Side-chain swaps in a minibinder for glutamate 5-kinase

The starting design is a 70-residue minibinder that lays two helices against glutamate 5-kinase from Acinetobacter sp. Ver3. All structures here are modeled, and their consequences for binding are estimates that no experiment has checked.

Target sequence: MKNKIQSKLAKALDSKLIDATHPFSCTRIISSGRWNPIAGQYENQETETYTGRGILFGNYLKDLSKPSDYLVDDCKSIVLQNEVTAEPKIGDVWGTPKGDFRVINVSPDAADATWLVQIRKVTV

Starting binder: SEEREEYEKNLKAFKVFLEILVEEIKENAKDKEAVDIVKALMDRLVIFFSDTSESAEAYSIYRSYMRRVQ

Folding the sequences together gives this model.
């Protein structure tokens, strides 16, 4: 992981790019106990919470550049790896000021400085 | 419009990221592996951003920054 790249990018996000950032939080279920049919819920559910900020919550605008698992309203985001306490995973739901988004795809960059993320607006 | 404002913010971020990466290449010019890794990140970014803007604009910007490290 390139600490110098991440440090320089983070300084830009705190200053000249602050308006381009979108904060998010995620709570994911990492294990569930037995299903309790009386309470209508799992017993002993364990969760993991992480926060971060995404840059470039922009839609896919060109039809020819779409990933194979794509919907027209999907968005892209870039996250600094050192700003999250957990690796984003497919299926995670990000709570943001723009609503909830499900993580569809996650990949590292070649420098291991960022996560490149495809997200999808969650509807009811 | 909100779409134009978001585009302008994304474009600004793209340019700032490229500027930072160009400086990183210059600071590590003698380390060929490091230079190749940072250039690969720049290549990935232009692909990532071209889907949120006109492809020609994204690649024109990318090429101008790439010329600084060729």

The binder's first helix rests hydrophobic side chains on target Ile5, Leu9 and Leu17, while its glutamates pair with target Lys4 and Lys8. The second runs from target Ala111 across Leu116 to Lys76. Each mutant is built on the template, the best design so far. Swaps always refer to the binder, and the partners its residues touch belong to the target.

The first mutant combines F17W, L21E and S53T. Binder Phe17 sits among Leu9, Leu13, Leu17 and Ile78, Leu21 touches Ile5, and Ser53 grazes Lys62. In the prediction, this variant looks like a far worse binder than the template. It cannot be placed reliably, so crowding by tryptophan and burial of glutamate are only plausible causes.

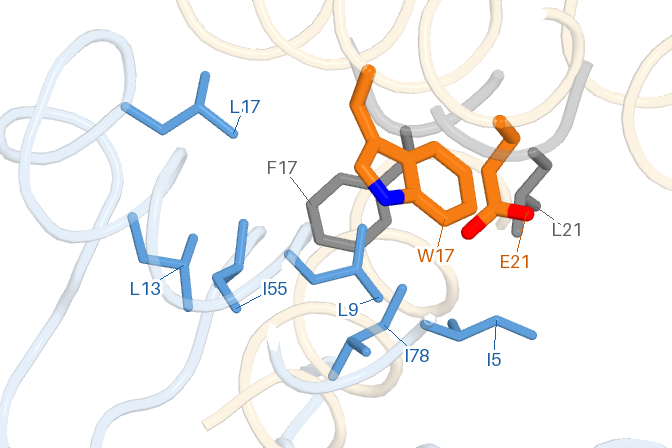
F17W and L21E laid onto the template's pose near target Ile5, Leu9 and Ile78, with old side chains gray, new ones orange and target residues blue. Each close-up shows one of several predicted models, with close polar atoms joined by dashes; the text follows the consensus of the predictions, so the two can differ.

Next come N10Y, K12S and L41F. Binder Asn10 touches Leu56, Lys12 hydrogen-bonds to the Lys16 backbone, and Leu41 meets Asp109. The computed call is better, and all three swaps are kept. Binder Tyr10 reaches Gly58 and hydrogen-bonds to Lys76, Phe41 stays against Asp109, and Ser12 gives up the backbone bond. The larger rings may cover the surface more fully.

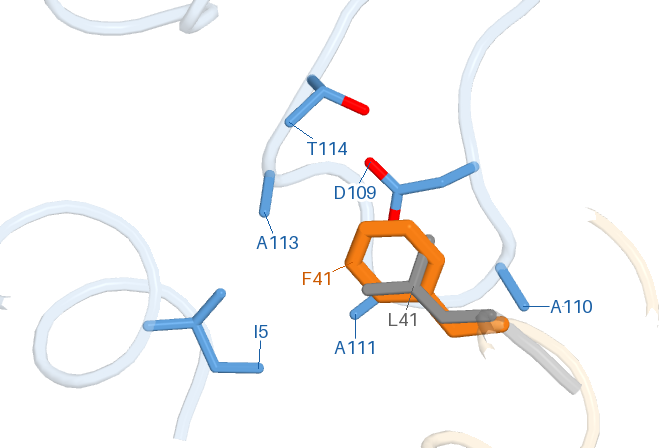
L41F beside target Asp109, Ala111 and Thr114.

Y10W, F49M and D51K replace that tyrosine, a phenylalanine on Ile78 and an aspartate salt-bridged to Lys76. Introduced together, they are predicted to be neutral for binding, so the template stays. Binder Trp10 and Met49 both find Phe57, perhaps offsetting the lost charge pair.

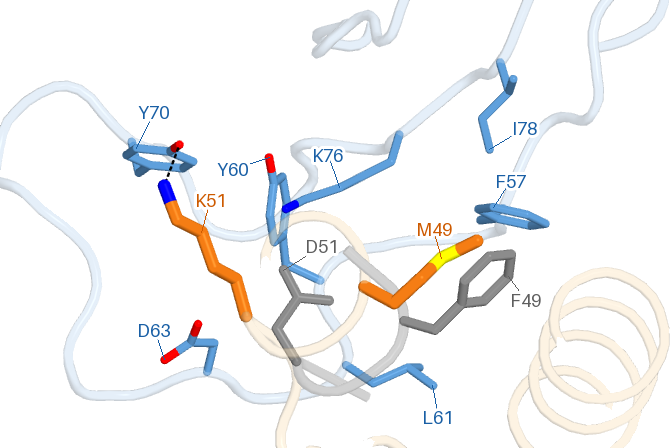
D51K and F49M near target Phe57, Lys76 and Ile78.

Y10E, F48T and F49L remove three rings: binder Tyr10 by Gly58, Phe48 across Lys76, Ser77, Ile78 and Leu116, and Phe49 on Ile78. The modeled variant looks neither better nor worse than the template and is set aside. Binder Thr48 still reaches Lys76 and Leu116. Glu10 and Leu49 meet target Phe57, and the glutamate bonds to the Gly58 backbone, which may compensate.

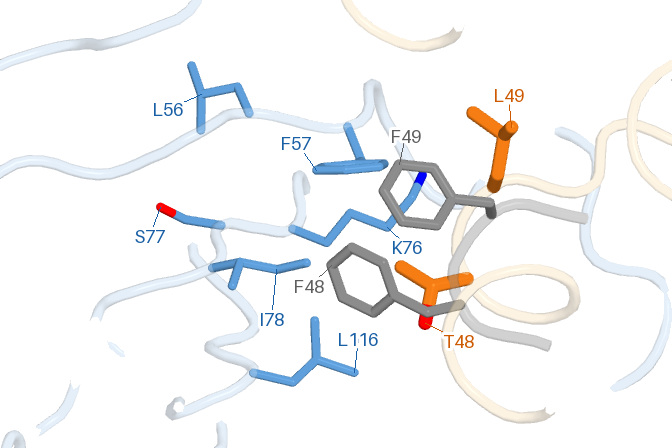
F48T and F49L near target Phe57, Lys76 and Leu116.

In the E2Q, R44Q and S53L mutant, the old Glu2 has no regular partner, Arg44 leans on Leu116, and Ser53 brushes Leu61 and Asp63. The predicted call is better, making this the template. Binder Gln44 hydrogen-bonds to the backbones of Pro108 and Ala110. Its shorter amide probably suits this loop, and the other new residues make no lasting contact, though no swap is tested alone.

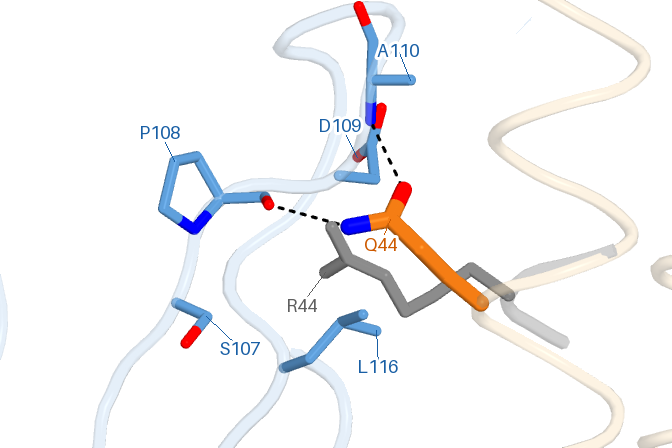
R44Q beside target Pro108, Asp109 and Ala110.

Y10T and I20Y change a tyrosine lying over target Leu56, Gly58 and Tyr60 and an isoleucine against Lys8 and Leu9. In this binder, the pair is a large predicted setback. Binder Thr10 loses touch with the target, Tyr20 extends to Ala12, and Gln44 loses its Pro108 bond. Lost coverage and added bulk against the target helix could both contribute.

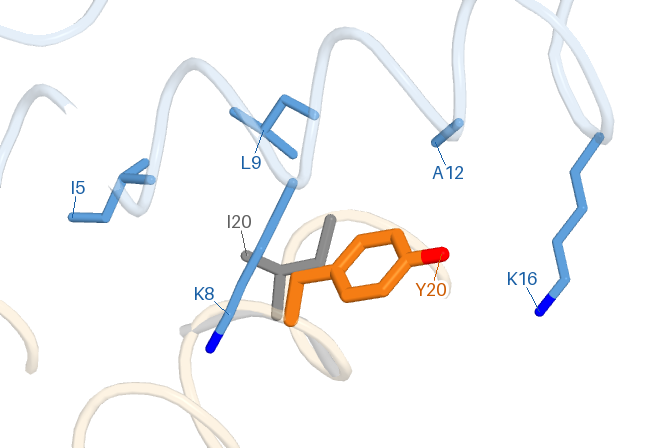
I20Y against target Lys8, Leu9 and Ala12.

F17L and E27L alter a ring touching target Leu9, Ile55 and Ile78 and a glutamate paired with Lys4 and Lys8. The variant looks about equal to the template in predicted binding and is not adopted. Binder Leu17 retains only Leu9, and Leu27 merely skims the lysines. The salt bridges may be worth little, as is common where water competes for charges.

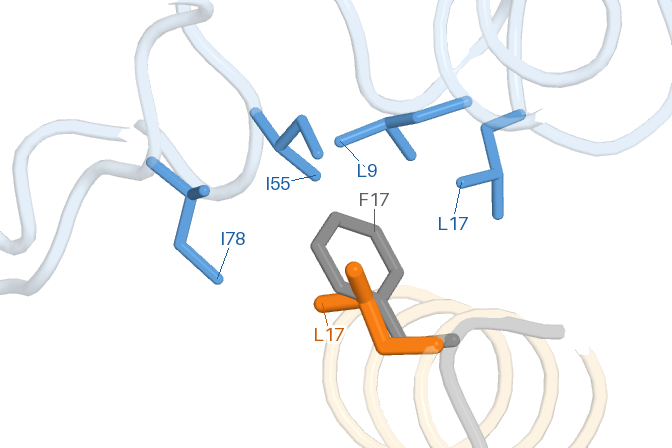
F17L among target Leu9, Ile55 and Ile78.

E6Q, E24P and I37D follow. Binder Glu6 grazes Tyr60, Glu24 rests on Met1 and Ile5, and Ile37 meets Met1, Ala110 and Ala111. The computed call is far worse. Binder Pro24 keeps both partners, but proline lacks the backbone hydrogen a helix needs and may distort it. Binder Asp37 hardly reaches the alanines, whose nonpolar surface probably suits a charge poorly.

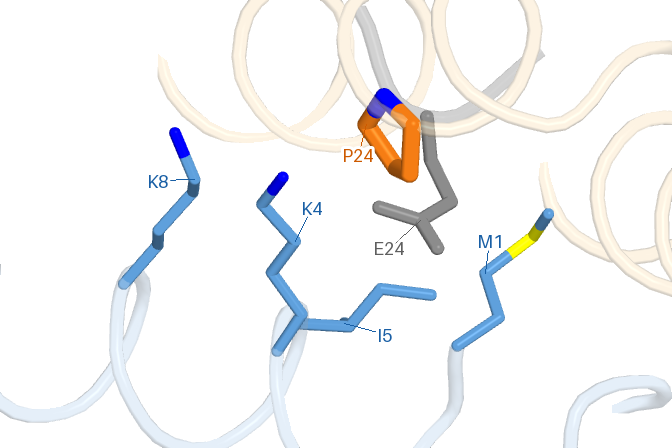
E24P near target Met1, Ile5 and Lys8.

E6M, L45Q and F48Y affect light contacts with target Tyr60 and Ile78, along with binder Phe48, which spans Lys76, Ile78, Leu116 and their neighbors. Together they are a setback for predicted binding. Binder Tyr48 bonds to the Lys76 backbone but leaves Leu116 and Val117, and Gln44 loses its Pro108 bond. Accommodating the hydroxyl may displace the ring, although Gln45 could share the blame.

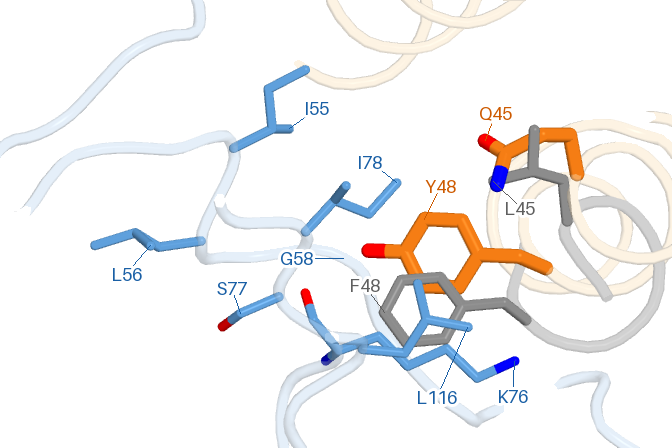
F48Y and L45Q near target Lys76, Ile78 and Leu116.

A13V and T52I enlarge an alanine on target Leu17 and a threonine just reaching Tyr60 and Lys76. This variant looks like a better binder in the model and becomes the template. Binder Val13 adds Ile55 and Leu56, while Ile52 settles against Gly58, Asn59 and Lys76. Both seem to fill spare room, though their contributions cannot be separated.

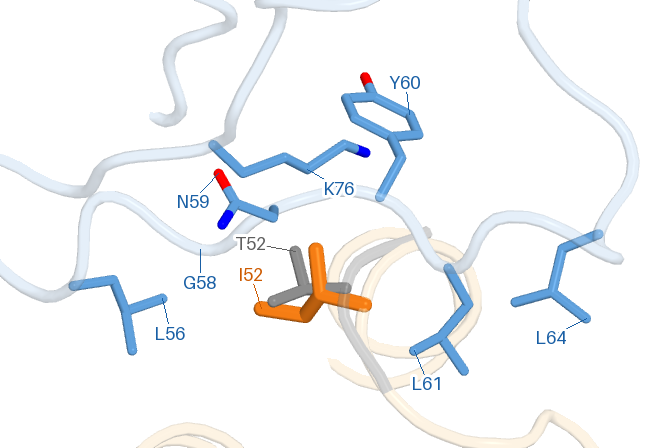
T52I beside target Gly58, Asn59 and Lys76.

K9L and F41M replace a lysine bonded to the backbone of target Asp19 and the ring on Asp109. The predicted call is no real difference, and the template stands. Binder Leu9 trades the bond for contact with Ala20 as well as Asp19. Binder Met41 still touches Asp109, suggesting that a flexible hydrophobic chain can stand in for the ring.

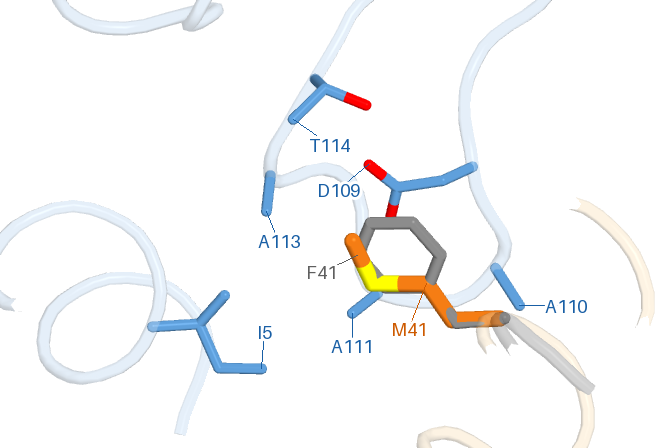
F41M near target Asp109, Ala110 and Ala111.

F41W, L53R and E54R change the same ring and two binder loop residues that brush target Leu61. Introduced here, they are a large setback for computed binding. Yet binder Trp41 reaches widely, adding Ile5, Leu9, Ala111, Ala113 and Thr114, while the arginines touch little. The contacts do not explain the loss; crowding or the altered charge might.

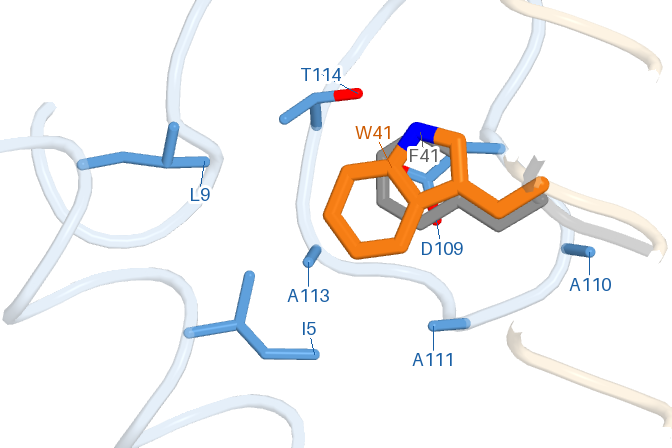
F41W among target Ile5, Leu9, Asp109 and Thr114.

The next mutant carries Y10F, V13A and F48Q. Binder Tyr10 now bonds to the Asn59 backbone, Val13 touches Leu17, Ile55 and Leu56, and Phe48 covers Ile78 and Leu116. The variant looks worse than the template in the prediction. Binder Phe10 lacks the bonding hydroxyl, Ala13 keeps only Leu17, and Gln48 leaves both hydrophobic partners. Its new bond to the Ser77 backbone apparently cannot repay these losses.

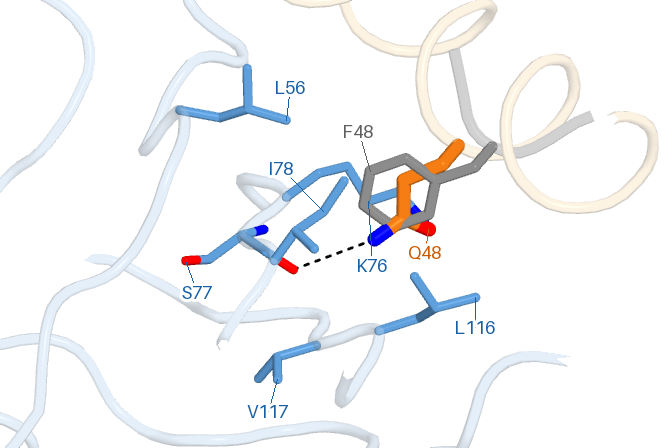
F48Q near target Ser77, Ile78 and Leu116.

Y7Q, I20L and F41E involve a tyrosine with no settled partner, an isoleucine on target Ile5, Lys8 and Leu9, and the ring on Asp109. The modeled call is far worse. Binder Glu41 bonds to the Ala110 and Ala111 backbones but brings its negative charge close to Asp109, so repulsion is a likely cost. Binder Leu20 also loses Ile5.

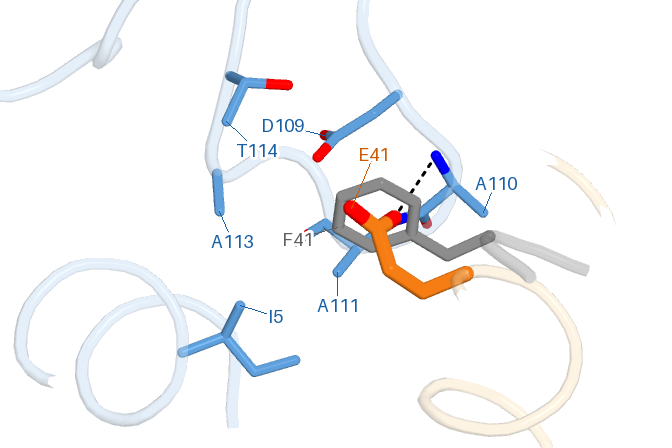
F41E beside target Asp109, Ala110 and Ala111.

I37L and F48H exchange the isoleucine on target Met1, Ala110 and Ala111 and the ring over Ile78 and Leu116. They are expected to be neutral for binding and are not retained. Binder Leu37 keeps only Met1, but His48 holds Ile78 and Leu116 and bonds to the Ser77 backbone. Its flat ring may do much of phenylalanine's job.

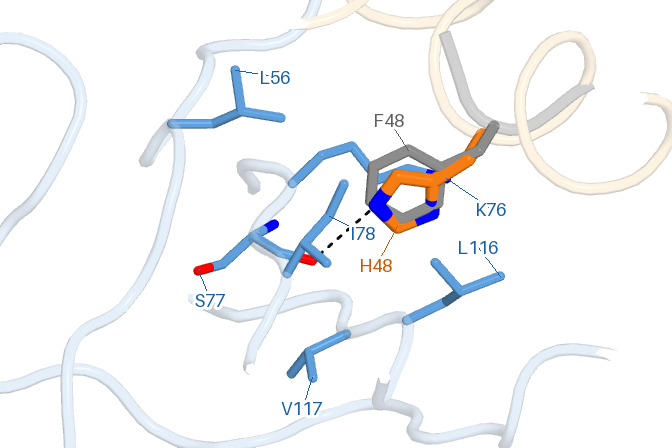
F48H among target Ser77, Ile78 and Leu116.

Y7N and F17L revisit the unengaged tyrosine and the ring on target Leu9, Ile55 and Ile78. The computed variant looks neither better nor worse, leaving the template in place. Binder Leu17 again touches only Leu9, suggesting that the ring's longer reach is dispensable.

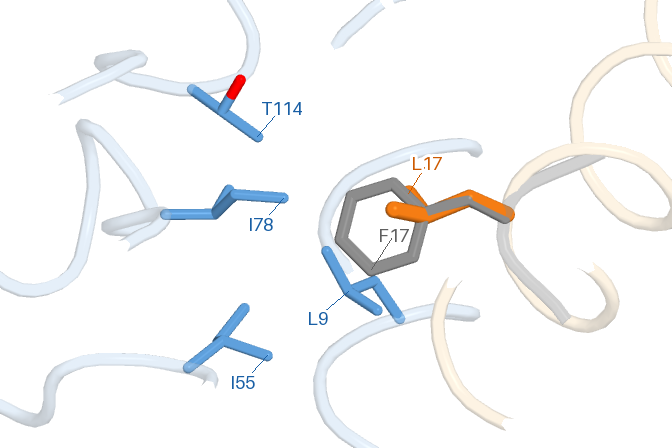
F17L near target Leu9, Ile55, Ile78 and Thr114.

Y10V, A34I and F48V replace the tyrosine on target Leu56, Gly58 and Asn59, an alanine grazing Met1, and the ring over Ile78 and Leu116. The predicted call is worse. Binder Ile34 meets Met1 more fully, but Val10 keeps only Leu56 and Val48 only Lys76. The lost coverage probably outweighs the gain.

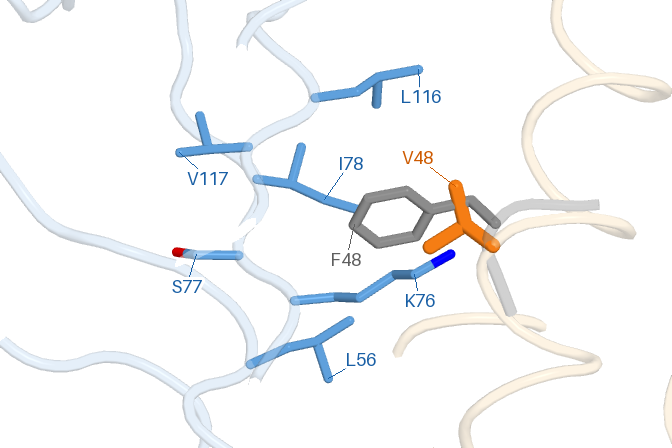
F48V near target Lys76, Ile78 and Leu116.

The best design carries E2Q, N10Y, K12S, A13V, L41F, R44Q, T52I and S53L. Its interface is modeled with confidence, and it is predicted to bind far better than the start.

Final binder: SQEREEYEKYLSVFKVFLEILVEEIKENAKDKEAVDIVKAFMDQLVIFFSDILESAEAYSIYRSYMRRVQ

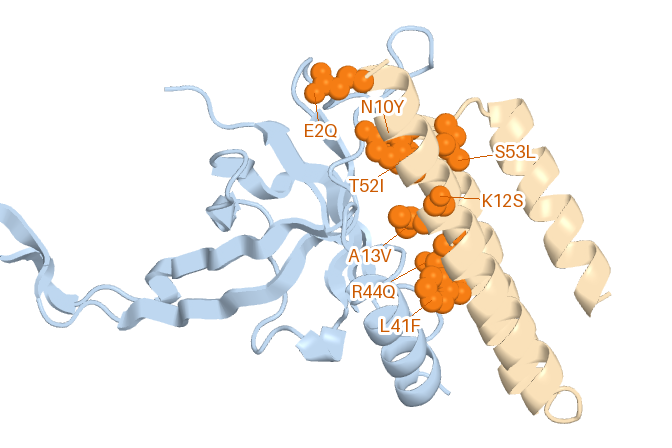
The final complex, with the target pale blue, the binder pale orange and side chains that differ from the start as orange spheres.

On the binder's first helix, the predictions favor moderately sized hydrophobic residues: Val13, Ile20, Leu21, and phenylalanine or leucine at 17. Position 10 does well with tyrosine against the target loop around Gly58; tryptophan and glutamate appear tolerable, while threonine, valine and phenylalanine occur only in poorer mutants.

On the second helix, they favor a nonpolar residue at 37, phenylalanine or methionine at 41, glutamine at 44 to bond with the target backbone, and isoleucine at 52. Position 48 seems to need contact with target Leu116, which phenylalanine, histidine and threonine keep and tyrosine, glutamine and valine lose. The predictions argue against tryptophan at 17 or 41, tyrosine at 20, acids at 21, 37 or 41, and proline within the first helix, although each warning rests on swaps made in combination.